User: The target is an N-acetyltransferase domain-containing protein from Flavobacteriales.

Target sequence: MVIKISDFKEKDFSSVKNLLIDGFSKNFDNDINLNFINDQSNFGFVAVNNETIIGFASIHIIEKLNRRSCLIEDVVVDKNERGKGIGKLLIEHLINFSKSKSCDKIILNSKESNIPFYNKLGFVQNEIQMIIRN

Starting binder: MEKLENVTEARIRHLDEGRPPKIFLIADGHSYLVPIDFPVEPDQEEIPKDKAVATAREARAAQQ

Modelled complex:
Amino acid sequence: MVIKISDFKEKDFSSVKNLLIDGFSKNFDNDINLNFINDQSNFGFVAVNNETIIGFASIHIIEKLNRRSCLIEDVVVDKNERGKGIGKLLIEHLINFSKSKSCDKIILNSKESNIPFYNKLGFVQNEIQMIIRN
Amino acid sequence: MEKLENVTEARIRHLDEGRPPKIFLIADGHSYLVPIDFPVEPDQEEIPKDKAVATAREARAAQQ
């Protein structure tokens, strides 16, 4: 089976939402955020097998005072399609995309169990995420 | 139909033990992962771009 990485489009939302719920939690059961679609700094990508969406990731351009960085979010692969190189394909696509946008670094937040996966892709552990919930 | 005309990268990707290798292909701004049905040496990482494209087209046709 041939897997293709394509741009996320609004029509893909229902399929991607299901992946997010299955991969993370019911907290992802929300309507689409149209600001994601309408903001030219947000980019989504889907992994497709024969028209079926089996993975997703987003990358967000962050304009800082004197540099451009990017943030990867919502990396998810259909649980029945894991171990087939799809996650690596998604992240490699995003790494190439970041170069095309002249980003000086790529940021993501990883669960401890996923650190070896990202290390093999060239990421290094750097800082600790701090959050406050509203 | 996928055109696969502007190929900028093609290489053999070896996966974890017990999994067959695949082709990683970038064409027309898209990234592809393509199954291989021919023998590949364990240390082989290169593949001619025209062969990678032909393999991708054959794999897509077989899915129909």

All structures and outcomes here are computed predictions, with nothing measured in a lab.

Does the binder substitution Tyr32→Lys retain, exceed or fall short of the starting design's predicted binding?

Reply: It falls far short in the prediction. Tyr32, on the binder's third strand, rests against target Lys4, whereas the lysine variant has no reliably placed complex. Trading an aromatic ring for a positive charge beside another lysine probably costs packing and adds repulsion. The starting sequence remains the working design.

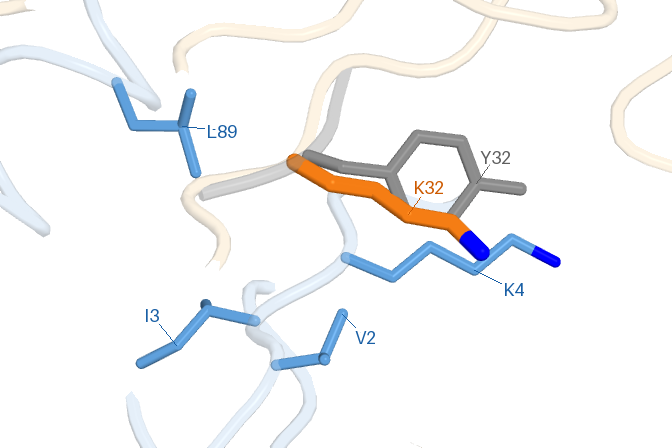
Tyr32→Lys laid onto the earlier design's pose, with the old side chain gray, the new one orange, and target Val2, Ile3, Lys4 and Leu89 blue. Throughout, dashed lines are the polar contacts of just the one model drawn; the text goes by what most predictions agree on, which may be fewer bonds.

User: If Arg19→Asn were made, would you expect a stronger or weaker binder?

Reply: Neither; predicted binding is comparable. Arg19, in a binder loop, lies against target Gly83 and hydrogen-bonds to its backbone. Asparagine keeps the bond and gives up the packing, which suggests that the long side chain adds little. Arg19 stays.

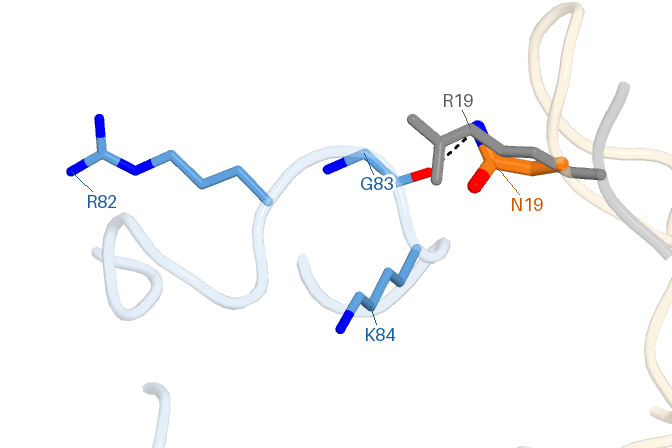
Arg19→Asn beside target Arg82, Gly83 and Lys84.

User: Would ordering Arg19→His give me a better binder than I have now?

Reply: No, an equivalent one is predicted. Histidine loses the hydrogen bond but touches both Gly83 and Lys84 of the target. This loop position seems able to do without the bond too, and the working design is unchanged.

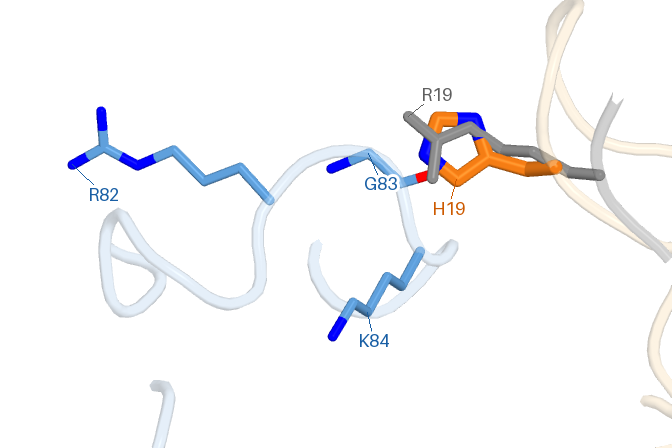
Arg19→His with target Arg82, Gly83 and Lys84.

User: Does His30→Tyr retain, exceed or fall short of the working design's binding?

Reply: It is predicted to exceed it. His30, on the binder's third strand, contacts target Lys4 and hydrogen-bonds to the backbone of target Ile5. Tyrosine keeps only the Lys4 contact, while binder Leu15 gains one with target Gly85. The larger ring may cover the lysine's hydrocarbon stem better, though the contacts do not establish that. Tyr30 is carried forward.

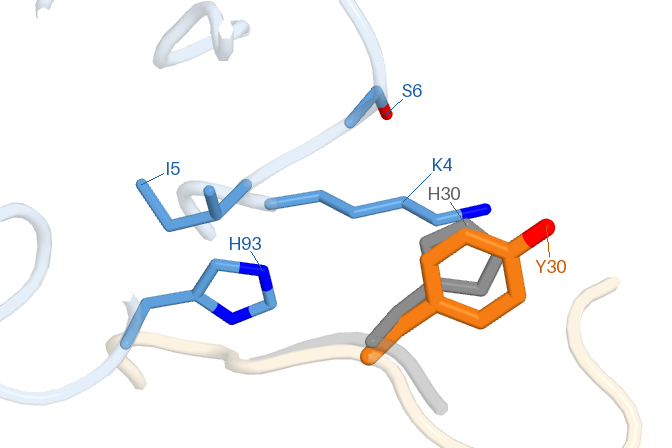
His30→Tyr near target Lys4, Ile5, Ser6 and His93.

User: With Tyr30 in place, would Tyr32→Lys make a stronger or weaker binder?

Reply: Much weaker, as modelled. Binder Tyr32 still leans on target Lys4 in the working design, and replacing it again leaves no trustworthy bound arrangement. The tyrosine at binder position 30 apparently cannot compensate, although it touches the same lysine. Tyr32 stays.

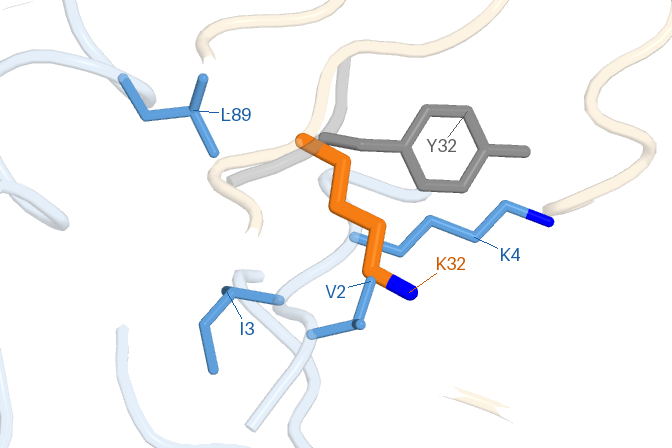
Tyr32→Lys laid onto the earlier design's pose, with target Val2, Ile3, Lys4 and Leu89.

User: Would I get a better binder by ordering Arg11→His?

Reply: No, a worse one is predicted. Arg11, on the binder's first strand, forms a salt bridge with target Glu92 in the starting design, but has no stable target contact in the working design. Histidine has none either. The losses appear elsewhere: binder Phe24 stops packing against target Lys88 and Glu92, and binder Ser31 against target His93. The effect may therefore be indirect, through the positioning of neighboring strands. Arg11 is kept.

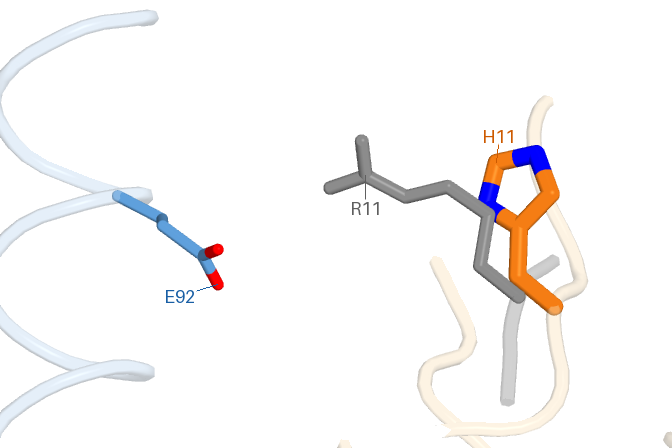
Arg11→His shown with target Glu92.

User: Does Arg60→Met match, exceed or fall short of the working design?

Reply: It exceeds it in predicted binding. Both side chains reach from the binder's helix to target Val2. Binder Gln63 gains a contact with that valine, while binder Leu15 loses target Gly85 and binder Phe24 loses target Lys88 and Glu92. These mixed changes do not explain the gain, but an uncharged, hydrophobic methionine plausibly suits valine better than arginine does. Met60 joins the working design.

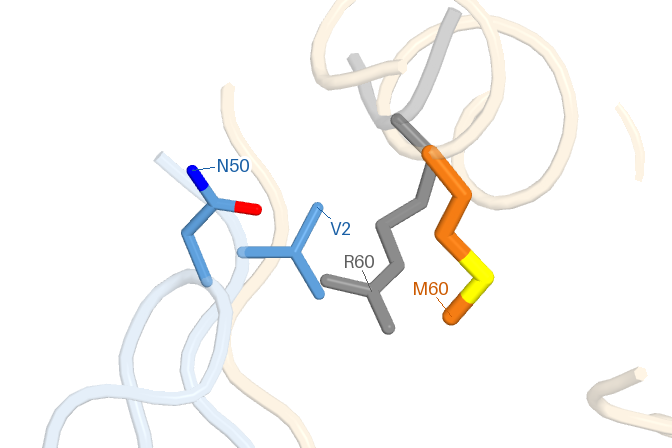
Arg60→Met beside target Val2 and Asn50.

User: If Leu33→Val were made, would you call the result stronger or weaker?

Reply: Far weaker, by prediction. Leu33, on the binder's third strand, pairs backbone to backbone with target Ile3 and nestles its side chain among target Ile3, Gly85 and Leu89. With valine, no dependable complex emerges. Valine is shorter and branches right beside the backbone, so it may fail to fill that space. Leu33 stays.

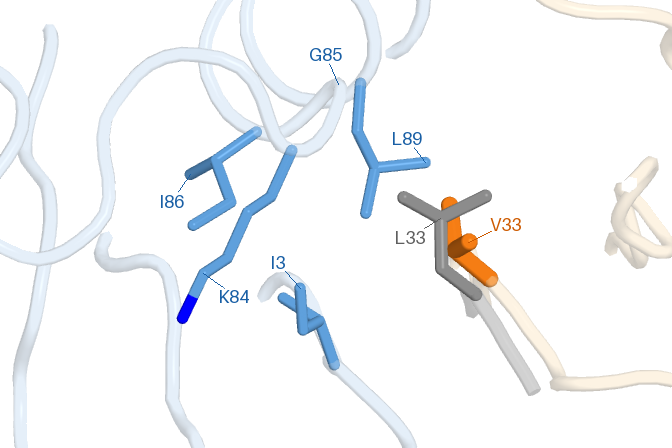
Leu33→Val among target Ile3, Gly85, Ile86 and Leu89.

User: Would ordering Gln63→Ala improve on what I have?

Reply: No, expect an equivalent binder. Gln63, near the end of the binder's helix, touches target Val2, while alanine only grazes target Asn50. Removing most of the side chain changes little, suggesting that this contact is peripheral. The working design keeps Gln63.

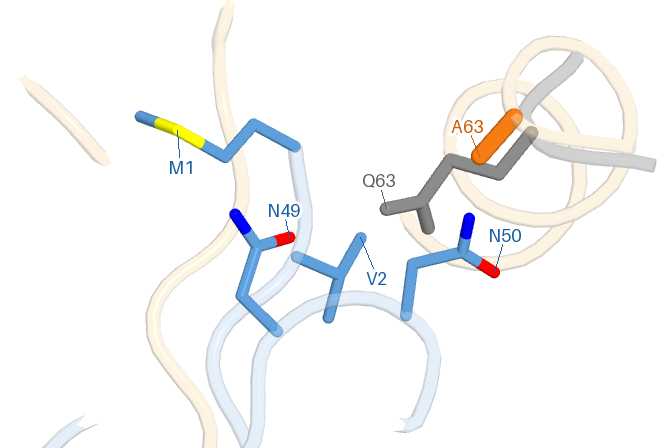
Gln63→Ala near target Met1, Val2, Asn49 and Asn50.

User: Does Leu33→Phe retain, exceed or fall short of the current binding?

Reply: Its computed binding falls far short. Phenylalanine keeps leucine's backbone hydrogen bond to target Ile3 and its packing with target Ile3, Gly85 and Leu89. Binder Leu15 loses target Lys84, and binder Ser31 loses target Leu89, but those changes alone may not explain so large a drop. The rigid, bulky ring probably fits poorly despite touching the same partners. Leu33 is kept.

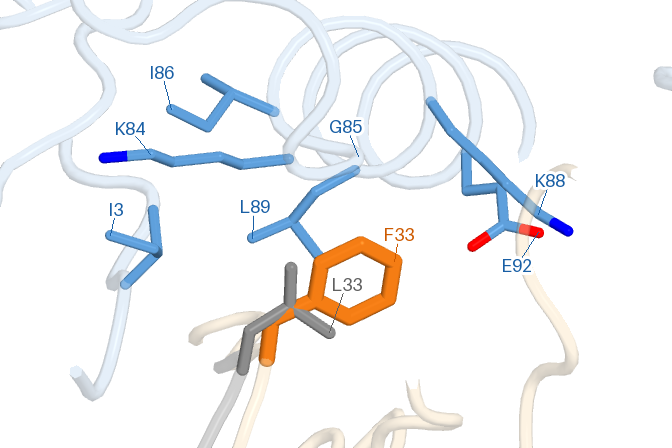
Leu33→Phe with target Ile3, Lys84, Gly85 and Leu89.

User: Would Gln63→His make the binder stronger or weaker?

Reply: Neither; the prediction is much as before. Histidine lies against target Met1, where glutamine contacts target Val2. Together with the alanine design, this points to a tolerant position at the edge of the interface. Gln63 remains.

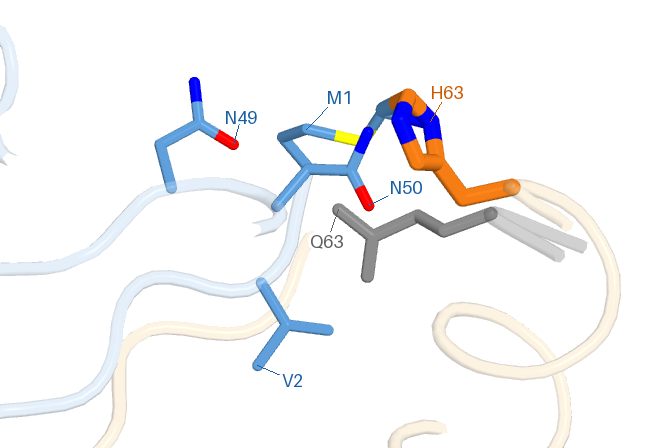
Gln63→His beside target Met1, Val2, Asn49 and Asn50.

User: Would ordering Glu2→Asp together with Arg13→Trp give me a better binder?

Reply: Yes, a far better one is predicted. In a binder loop, Asp2 preserves the packing and salt bridge that Glu2 makes with target Lys4. On the binder's first strand, Arg13 forms a salt bridge with target Glu92 but also presses against the like-charged target Lys88. Tryptophan instead spreads across Lys88, Leu89 and Glu92 of that target helix. Binder Asp16 gains a salt bridge with target Lys120 and binder Phe24 regains target Glu92, while binder Ser31 loses target Leu89.

Replacing charge repulsion with a broad packing surface is a plausible explanation, but neither substitution appears alone, so the credit belongs to the pair. Both enter the working design.

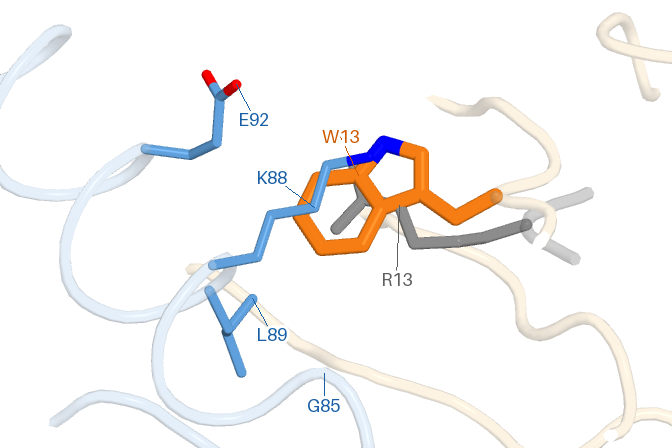
Arg13→Trp with target Gly85, Lys88, Leu89 and Glu92.

User: Does Val34→Asn retain, exceed or fall short of this design's binding?

Reply: It is predicted to fall far short. Val34, on the binder's third strand, makes a hydrophobic contact with target Val2, and the asparagine variant cannot be placed with any certainty. A polar amide is probably a poor partner for valine, and may also support the strand less well. Val34 stays.

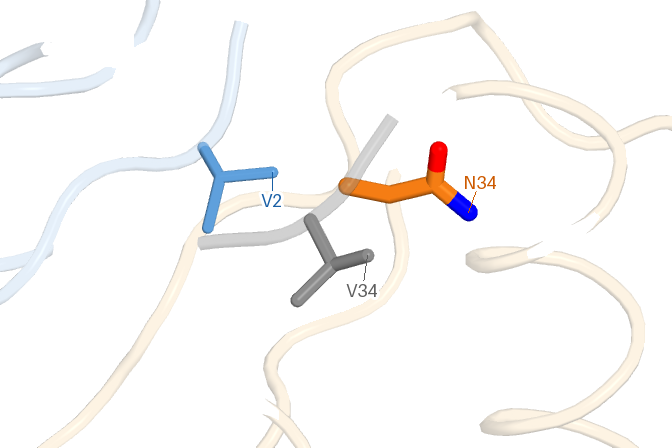
Val34→Asn next to target Val2.

User: If Tyr32→Arg were made, would the binder be stronger or weaker?

Reply: Much weaker in the prediction. Arginine lies against target Lys4 as tyrosine does, but brings two positive charges together. Binder Ser31 loses its packing with target Ile5, and new contacts from binder Tyr30 to target Ser6 and Asp7, including a hydrogen bond to the latter, do not rescue the design. Repulsion and loss of the ring would account for both the arginine and lysine results. Tyr32 is kept.

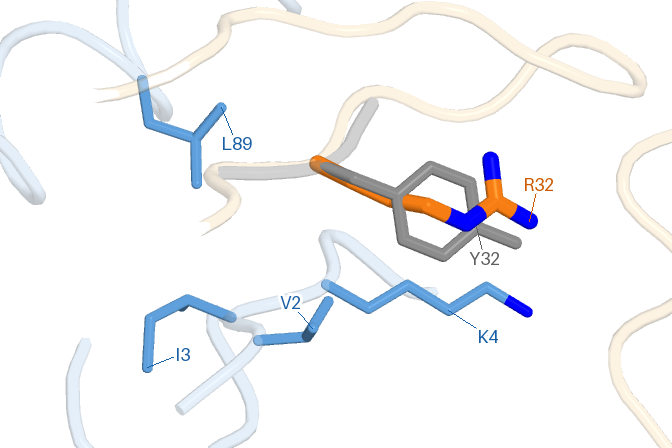
Tyr32→Arg near target Val2, Ile3, Lys4 and Leu89.

User: Would ordering Leu33→Met get me a better binder?

Reply: No, it is modelled as equivalent. Methionine keeps leucine's backbone bond to target Ile3 and its contacts with target Ile3, Gly85 and Leu89, and also reaches target Ile86. Binder Leu15 loses target Lys84, as it does with phenylalanine, so that loss is unlikely to explain the phenylalanine result. A flexible chain of roughly leucine's size seems to fit where valine and phenylalanine do not. The working design keeps Leu33.

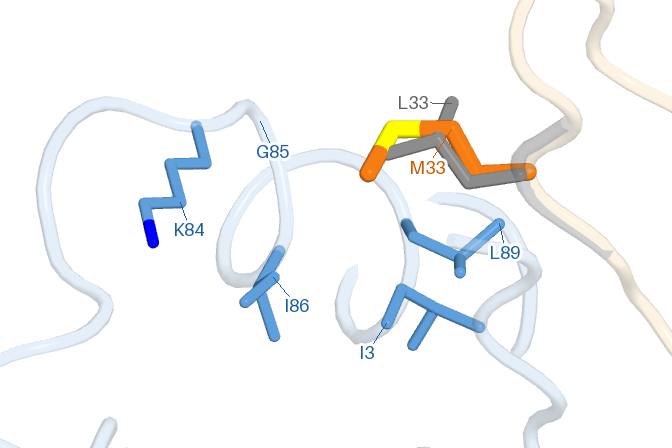
Leu33→Met among target Ile3, Lys84, Gly85, Ile86 and Leu89.

User: Does Tyr32→Lys combined with Leu33→Ile retain, exceed or fall short of the working design's binding?

Reply: Its predicted binding falls far short. In the working design, binder Tyr32 covers target Lys4, and binder Leu33 meets target Ile3, Gly85 and Leu89. The double variant gives no credible complex to compare. Tyr32→Lys alone is very damaging in earlier designs and could explain this result, so isoleucine's own effect is unknown. Neither substitution is adopted.

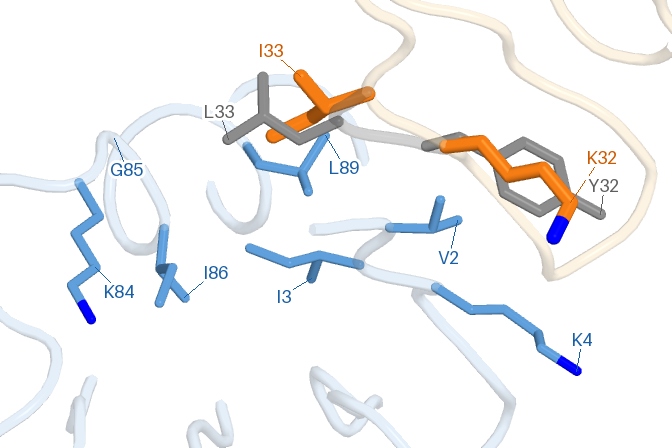
Tyr32→Lys and Leu33→Ile with target Ile3, Lys4, Gly85 and Leu89.

User: Which design comes out best overall?

Reply: The one carrying Glu2→Asp, Arg13→Trp, His30→Tyr and Arg60→Met. It is predicted to bind far better than the starting design, with a confidently modelled interface.

Final binder: MDKLENVTEARIWHLDEGRPPKIFLIADGYSYLVPIDFPVEPDQEEIPKDKAVATAREAMAAQQ

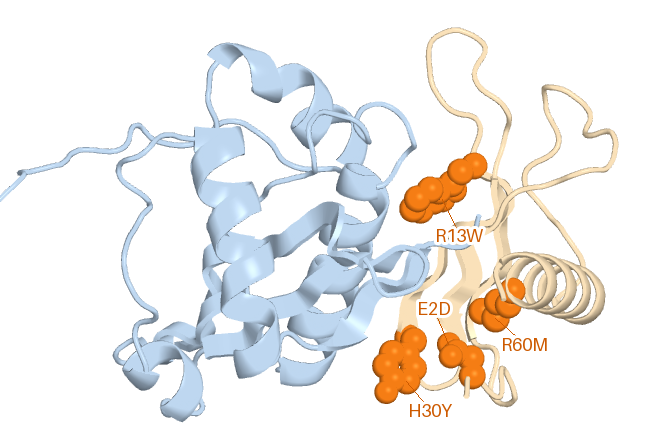
The whole final complex, with the target pale blue, the binder pale orange, and side chains that differ from the start as orange spheres.

User: What does this target want from a binder?

Reply: The predictions favor a binder strand that pairs with the target's, through backbone hydrogen bonds from binder Ser31 and Leu33 to target Ile5 and Ile3. Along that strand, they favor tyrosines at 30 and 32 against target Lys4, and leucine or methionine at 33 against target Ile3, Gly85 and Leu89. Target Val2 appears to prefer hydrophobic partners, supplied by binder Val34 and Met60.

Binder Trp13, lying across the target helix, and binder Asp2, bridging to target Lys4, are favored as a pair. Binder Arg11 fares better than histidine despite lacking a stable contact, while binder positions 19 and 63 tolerate the substitutions tried.

On the binder's pairing strand, the predictions argue strongly against a positive charge at 32, the short valine or bulky phenylalanine at 33, and polar asparagine at 34.